# Reshaping a Minibinder for a Fur Family Regulator

How does a small protein grip a surface where greasy side chains sit among amides and charges? Polar groups give up water when buried and need new partners, while nonpolar groups need a close fit. This is the problem posed by a mostly helical site on a Fur family transcriptional regulator from Sulfurimonas sp.

The target sequence is: MINTTLLQKHNLKATPQRLEIVDVLSHNGHMNINDLYINLQMKFPSISLATIYKNVNIMLEKGFLLEVKLPDQKNVFELEKNEHSHVTCTKCSTVMDIDLDVQEILNKAQNVSNYHLSSNSLIFNGVCPRCLTLK

The 92-residue starting binder is: QSVEAGGGLVSVRIVPDVRLDPNERDVELKRRSMETLKRLYREFSSEPDVRFFAFFLKDGARLNIEVRKEDAEDMKRRVVEALERYKREEQQ

Computed backbone of the complex, before any changes:
């Protein structure tokens, strides 16, 4: 995967900091702003939290990143991808993508609400396999 | 600690004795904790096929280290030994 080309296709200059944000998210899937800050400081010791927010916000605006809104914890960011749902671990806060065919659920929601629905944000809370097996 | 397979690489999970909570009031502990992670990064970051990531936890941090499957047990041992060495040096 050529991350420089992908950033440029979204009208984003391929700076070292943006390339690192792409790299850490490609390996980890989902990170909140604090996780991004810790990881970027390892490679860019002088980077400020404000700089990370600035980069994340423009990457969101350009559609390169998606923000996943989570109940009762900080939102996480992910690389733009096909529509999907999420599960979260209430013990370790890990977020995992799941592919669900949600069309029947959406149709039922439209029927009972009388809304014309255009999107969904389906998130499940539980305990991940690792946390189920205590240390 | 755990080992997870994916595409010839696995993820080694280590929970070091550090405090990275943004709300941690012991400023020196937080500084030393971040320096510990930076030191680990410097010690291991040049090795091929090794990727180092950190995440906040309520009680500290979690390290996820991607490494070749055959190197996983050795990497786990080496990182634990490095953390113990860093802790001993801080007491001096």
């Amino acid at each position: 995967m050529i991350n420089t080309t992908l950033l440029q296709k979204h009208n984003l200059k391929a700076t070292p900091q943006r390339l690192e944000i792409v790299d850490v998210l490609s390996h980890n899937g989902h990170m909140n702003i604090n996780d991004l800050y810790i990881n970027l400081q390892m490679k860019f010791p002088s980077i400020s939290l404000a700089t990370i927010y600035k980069n994340v916000n423009i990457m969101l605006e350009k559609g390169f990143l998606l923000e996943v809104k989570l109940p009762d914890q900080k939102n996480v960011f992910e690389l733009e991808k096909n529509e999907h749902s999420h599960v979260t671990c209430t013990k370790c806060s890990t977020v995992m993508d799941i592919d669900l065919d949600v069309q029947e659920i959406l149709n039922k929601a439209q029927n009972v609400s009388n809304y014309h629905l255009s999107s969904n944000s389906l998130i499940f809370n539980g305990v991940c396999p690792r946390c189920l097996t205590l240390k | 600690q755990s080992v997870e397979a994916g595409g010839g690489l696995v993820s080694v999970r280590i929970v070091p004795d550090v405090r990275l909570d943004p709300n941690e009031r012991d400023v020196e502990l937080k500084r030393r904790s971040m320096e510990t992670l930076k030191r680990l990064y410097r010690e291991f970051s040049s090795e091929p096929d090794v990727r180092f990531f950190a995440f906040f936890l309520k009680d500290g941090a979690r390290l996820n280290i991607e490494v070749r499957k055959e190197d996983a047990e050795d990497m786990k041992r080496r990182v634990v030994e490095a953390l113990e060495r860093y802790k001993r040096e801080e007491q001096q």

Every structure and binding outcome here comes from prediction, not from measurement. Each mutant carries several swaps in the binder and is compared with the parent sequence, meaning the best design so far.

## 1. R51Y, F56Q and R62F

Binder Arg51 forms a salt bridge with target Asp23 and hydrogen bonds to target His27. Phe56 lies against target Asn34 and Ile38, and Arg62 grazes target Cys92 and Thr94.

With these swaps, predicted association seems to deteriorate sharply. The mutant finds no reliable placement, possibly in part because tyrosine cannot replace the salt bridge.

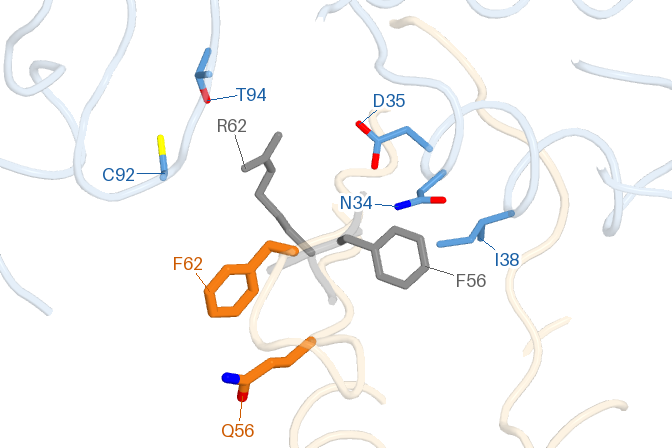
F56Q and R62F are overlaid on the parent pose near target Asn34, Asp35, Ile38, Cys92 and Thr94, with old side chains gray, new ones orange and target residues blue. These views use one predicted model apiece and draw its polar contacts as dashes; a bond that most other predictions lack is treated as absent in the text.

## 2. R13Y, A54P and F55Y

Binder Arg13 sits near the like charge of target Arg130. The Ala54 backbone hydrogen bonds to target Asn39, and Phe55 covers target Asn28, Met31 and Asp35.

These swaps render the modelled binder far less sticky, leaving its position uncertain. Proline lacks a backbone amide hydrogen and may distort the contacting strand.

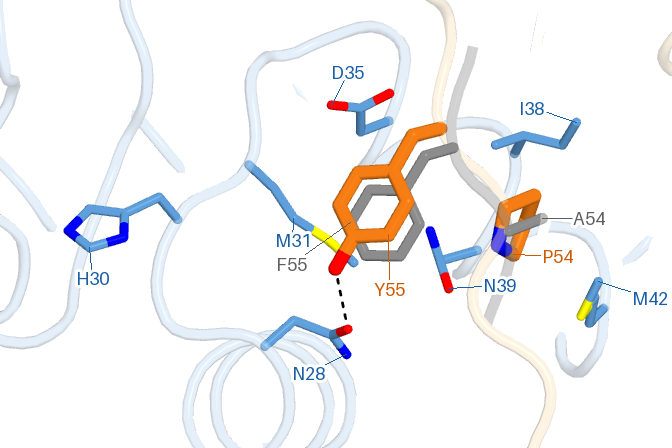
A54P and F55Y are shown near target Asn28, Met31, Asp35 and Asn39.

## 3. L20A, R51A and F53L

Consider shortening binder Leu20, which brushes target Ile38; Arg51, which pairs with target Asp23; and Phe53, which rests on target Val24, His27 and Asn28.

Relative to the parent sequence, predicted affinity is lowered. No dependable complex emerges, and the lost arginine is again a suspect.

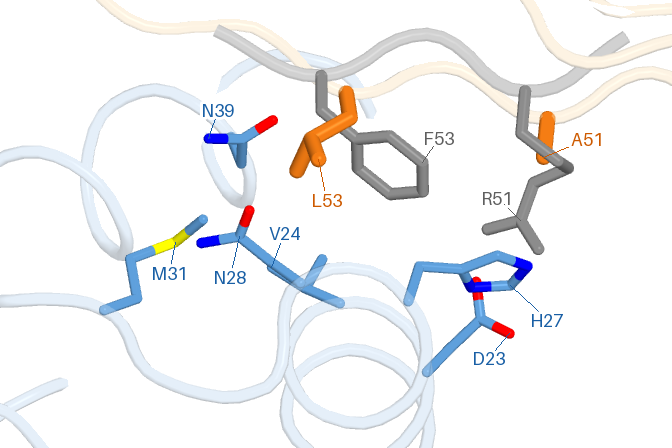
F53L and R51A appear beside target Asp23, Val24, His27 and Asn28.

## 4. M34Q and F55L

Met34, on the binder's first helix, touches target Ile38. Phe55, on its third strand, spans target Asn28, Met31 and Asp35.

With this pair, computed association seems to hold, and the parent sequence stays. Gln34 only skims target Ile38, while Leu55 keeps target Met31. The binder shifts, losing hydrogen bonds to target His27 and Asp35 but gaining packing against target Asp23, Lys91 and Thr94. These changes may cancel out.

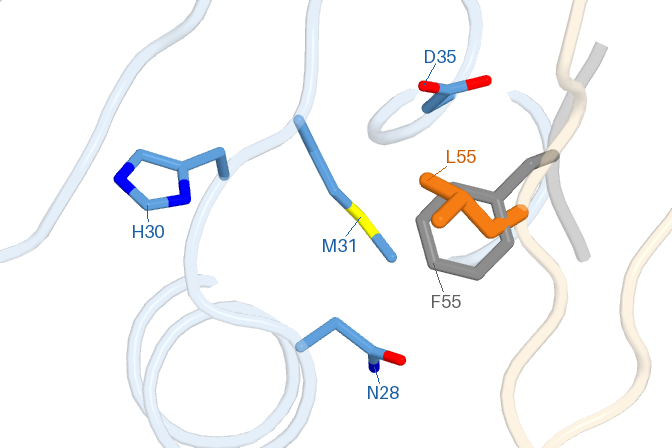
F55L is shown with target Asn28, His30, Met31 and Asp35.

## 5. A54G and F56K

Binder Ala54 and Phe56 make backbone hydrogen bonds to target Asn39 and Asp35, respectively.

The swaps leave the binder much less sticky in the prediction, without a convincing docked arrangement. Glycine adds flexibility and lysine replaces a ring with a positive charge, but their effects cannot be separated.

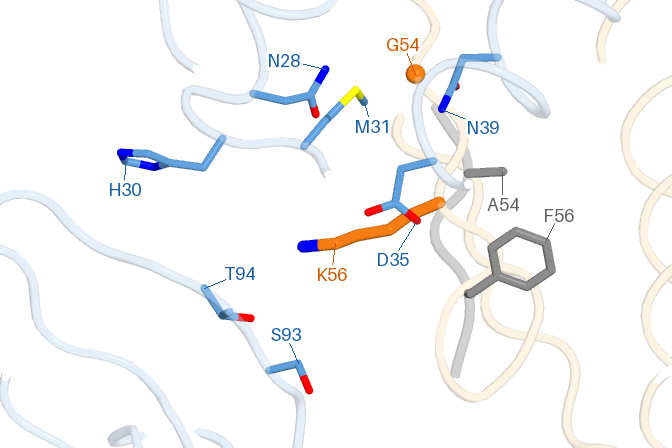
F56K and A54G are overlaid on the parent pose near target Met31, Asp35 and Asn39.

## 6. L37I, F53V and F56E

Consider binder Leu37, which skims target Ile38 and Met42; Phe53, against target Val24, His27 and Asn28; and Phe56, against target Asn34 and Ile38.

With all three swapped, predicted affinity is raised, and this mutant becomes the parent sequence. Ile37 settles against target Met42, and Val53 retains target Asn28. Glu56 hydrogen bonds to target Asn34 while preserving the backbone bond to target Asp35 and contact with target Ile38. A carboxylate suits an amide partner, though the other swaps may share the credit.

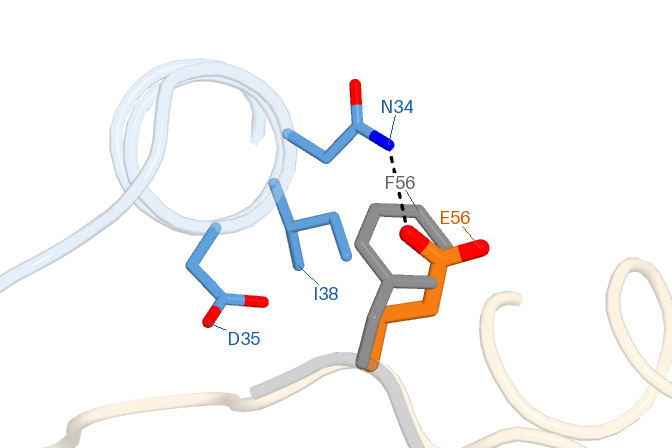
F56E appears beside target Asn34, Asp35 and Ile38.

## 7. Y41V and A54S

Binder Tyr41 and Ala54 both lean on target Met42 in the new parent sequence.

With these swaps, modelled association seems to deteriorate greatly, and no clear binding mode remains. Valine's shorter reach or serine's polarity may suit the methionine poorly.

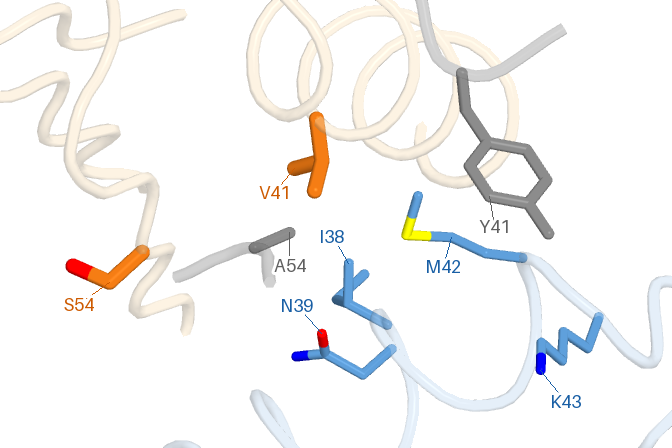
A54S and Y41V are shown with target Ile38, Asn39, Met42 and Lys43.

## 8. V53I and A54G

Binder Val53 touches target Asn28, while Ala54 meets target Asn39 and Met42.

This pair is predicted to render the binder far less sticky. Its placement is unresolved, so contacts do not explain why such small changes cost so much.

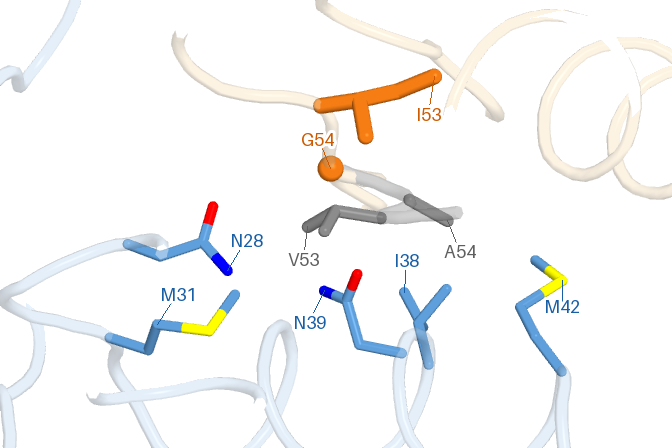
A54G and V53I appear near target Asn28, Asn39 and Met42.

## 9. Y41H and E66I

Consider swapping binder Tyr41, which rests on target Met42, and Glu66, which has no persistent target partner.

Expected affinity falls far below that of the parent sequence, with no trustworthy docking. The smaller, more polar histidine may cover the methionine less well, although E66I could contribute.

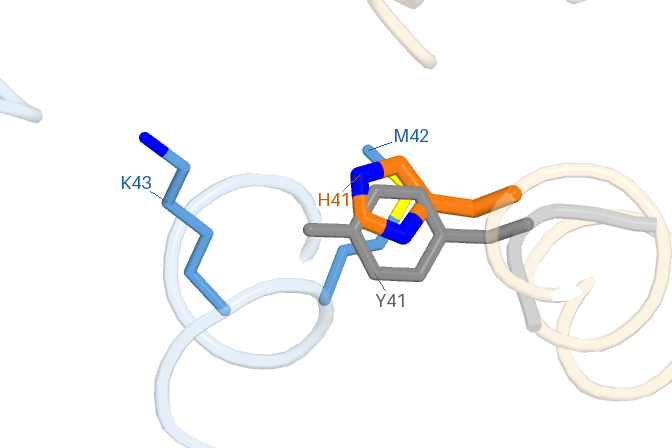
Y41H is shown beside target Met42 and Lys43.

## 10. K38L, F55Q and E56L

Binder Lys38 grazes target Gln41, Phe55 touches target Asn28, and Glu56 hydrogen bonds to target Asn34.

With these swaps, predicted association seems to deteriorate steeply, and the interface is undefined. Leucine cannot make glutamate's side-chain hydrogen bond, which is one plausible cost.

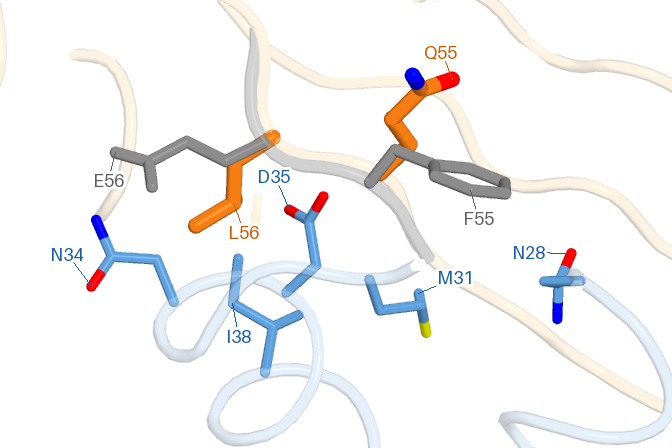
E56L and F55Q are overlaid on the parent pose near target Asn28, Asn34, Asp35 and Ile38.

## 11. R51Y and F52Y

Binder Arg51 engages target Asp23 and His27, while Phe52 lies against target Met42.

The tyrosines render the modelled binder much less sticky, with no settled position. Losing the charge pair may hurt, as may placing a hydroxyl near methionine.

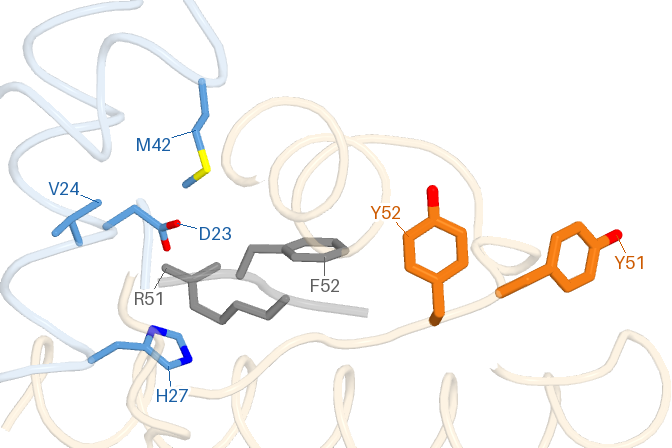
R51Y and F52Y are overlaid on the parent pose near target Asp23, His27 and Met42.

## 12. M34A, K38L and R51I

Consider binder Met34 against target Ile38, Lys38 just reaching target Gln41, and Arg51 paired with target Asp23.

Swapping them greatly lowers computed affinity, and no credible complex forms. Isoleucine offers neither arginine's charge nor its hydrogen bonds, and the helix swaps may add to the loss.

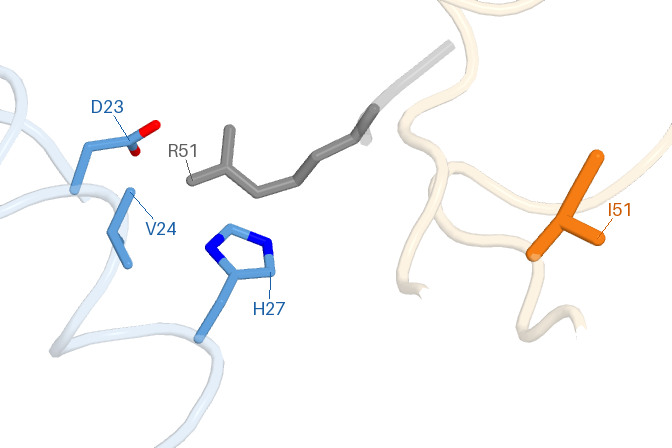
R51I is overlaid on the parent pose beside target Asp23, Val24 and His27.

## 13. M34E and R51L

Binder Met34 provides nonpolar contact with target Ile38, and Arg51 bonds to target Asp23 and His27.

With these swaps, predicted association seems to deteriorate severely, leaving the docking uncertain. Both make the binder more negative, which may be unwelcome near the target's aspartates.

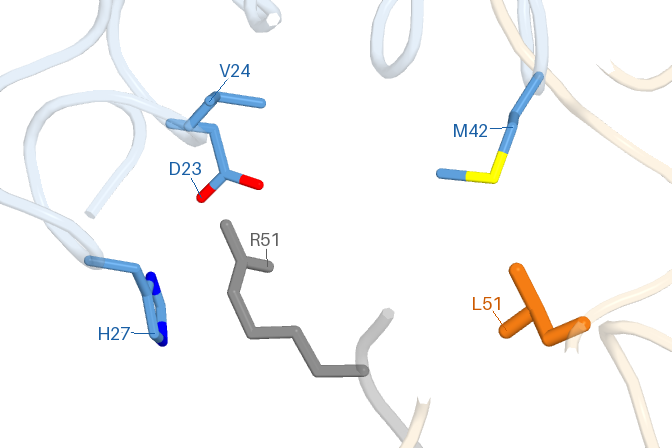
R51L is overlaid on the parent pose near target Asp23, Val24 and His27.

## 14. A54G and E66S

Binder Ala54 contacts target Asn39 and Met42, whereas Glu66 makes no lasting target contact.

The pair renders the binder far less sticky in the prediction. No reliable interface is available to explain the loss.

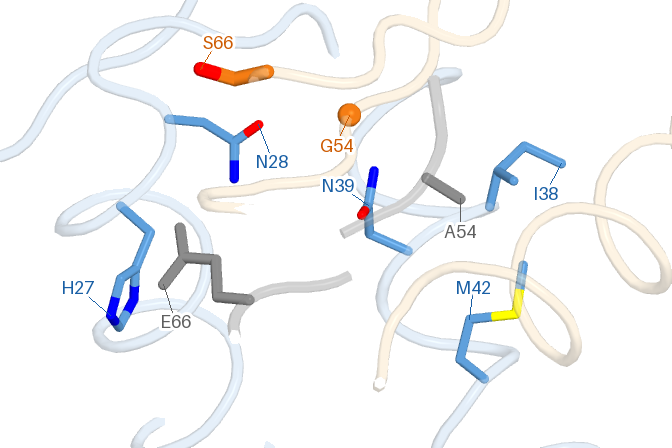
A54G and E66S appear with target His27, Asn28, Asn39 and Met42.

## 15. D17P, A54L and F55L

Consider binder Asp17, in a loop without a regular target partner; Ala54, beside target Asn39 and Met42; and Phe55, on target Asn28.

After these swaps, predicted affinity is sharply lowered and the placement is doubtful. Leucine may crowd position 54, or proline may strain the loop.

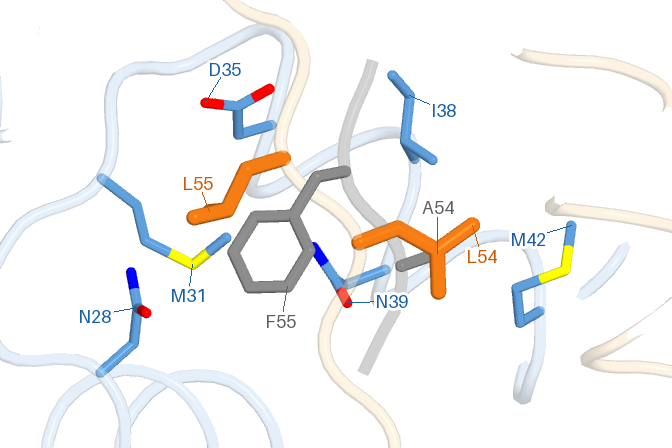
A54L and F55L are shown near target Asn28, Asn39 and Met42.

## 16. A54G and F55K

Binder Ala54 bonds through its backbone to target Asn39 and touches target Met42. Phe55 rests on target Asn28.

With these swaps, predicted association seems to improve, and both join the parent sequence. Gly54 keeps the backbone bond, Lys55 lightly touches target Asp35 and Ile38, and binder Leu63 now reaches target Met42. Lysine may complement the aspartate's charge. Since A54G also appears in mutants that fare badly, its value probably depends on the accompanying swap.

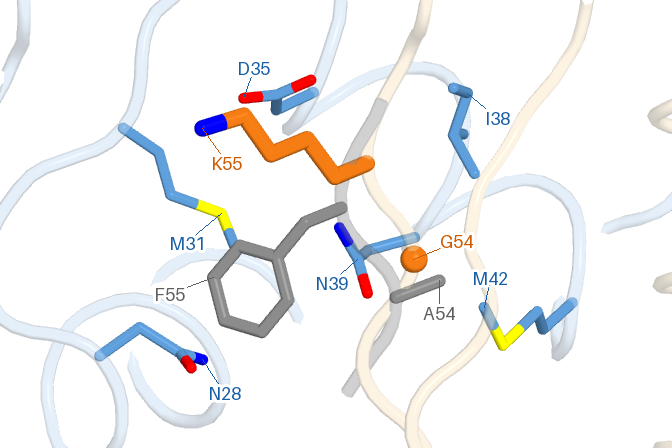
A54G and F55K appear near target Asp35, Ile38, Asn39 and Met42.

## 17. L20G and E47I

Binder Leu20 and Glu47 occupy loops, and neither consistently touches the target.

These swaps render the modelled binder stickier, and both are carried forward. The new residues make no regular contact either, but binder Lys38 now presses on target Gln41, and Glu66 hydrogen bonds to target His27. The effect is presumably indirect, perhaps through loop geometry.

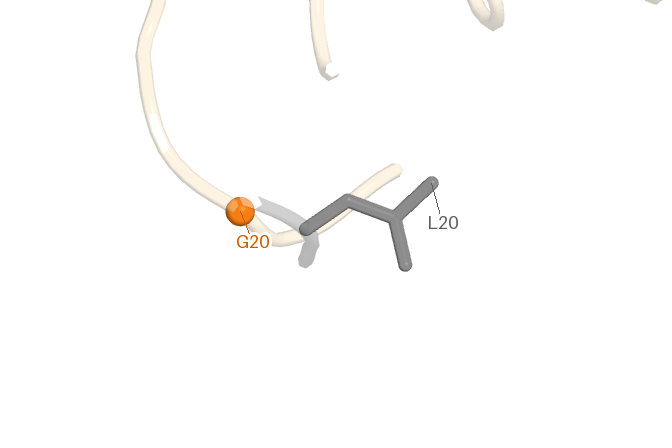
L20G is shown with the old binder laid onto the new pose and no target residue close enough to draw.

## 18. K38M, F52Y and K55E

Consider binder Lys38, which touches target Gln41 and hydrogen bonds to the backbone of target Pro45; Phe52, on target Met42; and Lys55, against target Asp35.

With these swapped, expected affinity drops far below that of the parent sequence, and no clear pose survives. Glu55 may repel the aspartate, methionine cannot replace lysine's hydrogen bond, and F52Y again accompanies a loss.

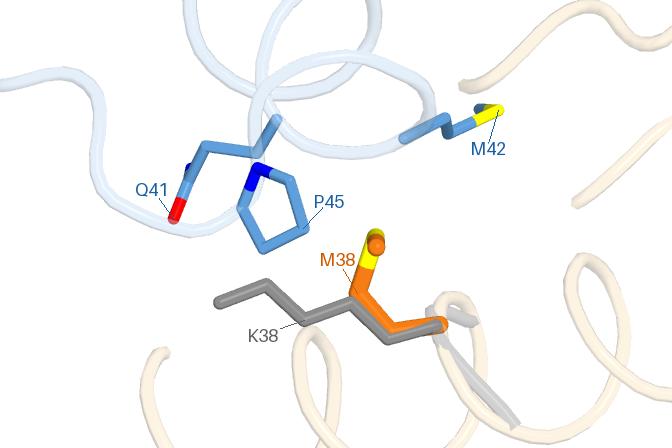
K38M is overlaid on the parent pose near target Gln41, Met42 and Pro45.

## 19. M34V, E56L and E66Q

Binder Met34 touches target Ile38 and Gln41. Glu56 and Glu66 hydrogen bond to target Asn34 and His27, respectively.

With these swaps, computed association seems to deteriorate greatly. Binder Val34, Ile37 and Leu56 all contact target Ile38, and the backbone bond to target Asp35 persists, but the glutamates' hydrogen bonds vanish. Nonpolar contact apparently fails to compensate.

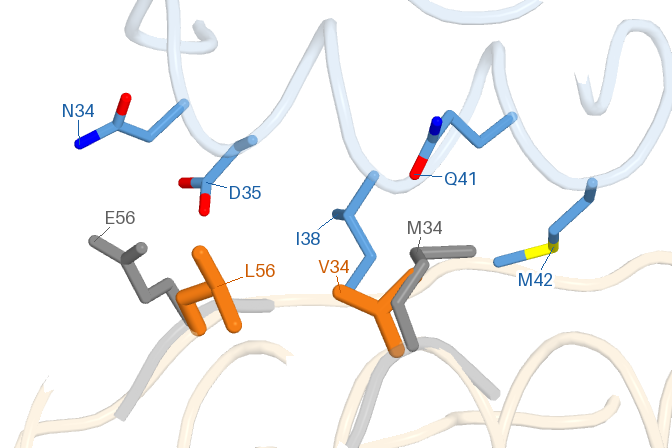
E56L and M34V are shown with target Asn34, Asp35, Ile38 and Gln41.

## What this target wants from a binder

The best design is mutant 17, which carries L20G, L37I, E47I, F53V, A54G, F55K and F56E. It is predicted to bind far better than the starting design, with a confidently modelled interface.

Its sequence is: QSVEAGGGLVSVRIVPDVRGDPNERDVELKRRSMETIKRLYREFSSIPDVRFVGKELKDGARLNIEVRKEDAEDMKRRVVEALERYKREEQQ

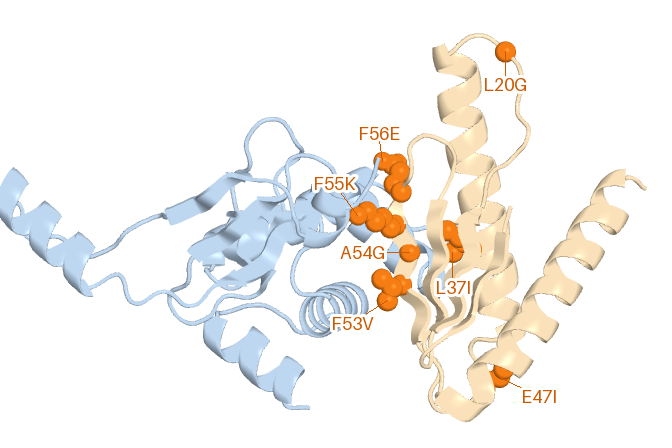
The final complex shows the target in pale blue and the binder in pale orange, with side chains that differ from the start as orange spheres.

The predictions favor a binder strand that answers polar groups with polar partners: Arg51 for target Asp23 and His27, Lys55 beside target Asp35, and Glu56 for target Asn34. Compact Val53 meets target Asn28, while the backbones of Gly54 and Glu56 bond to target Asn39 and Asp35. From the next strand, Glu66 also engages target His27.

They also favor nonpolar cover for target Met42, supplied by binder Ile37, Tyr41, Phe52 and Leu63, and for target Ile38, supplied by binder Met34. Nearby, binder Lys38 donates a hydrogen bond to the backbone of target Pro45.

Because the swaps come in groups, each preference is an inference. Within that limit, the predictions argue against removing the binder's Arg51, shrinking Tyr41, adding a hydroxyl to Phe52, making position 38 nonpolar, putting anything larger than alanine at 54, placing an acid at 55, or trading Glu56 for leucine.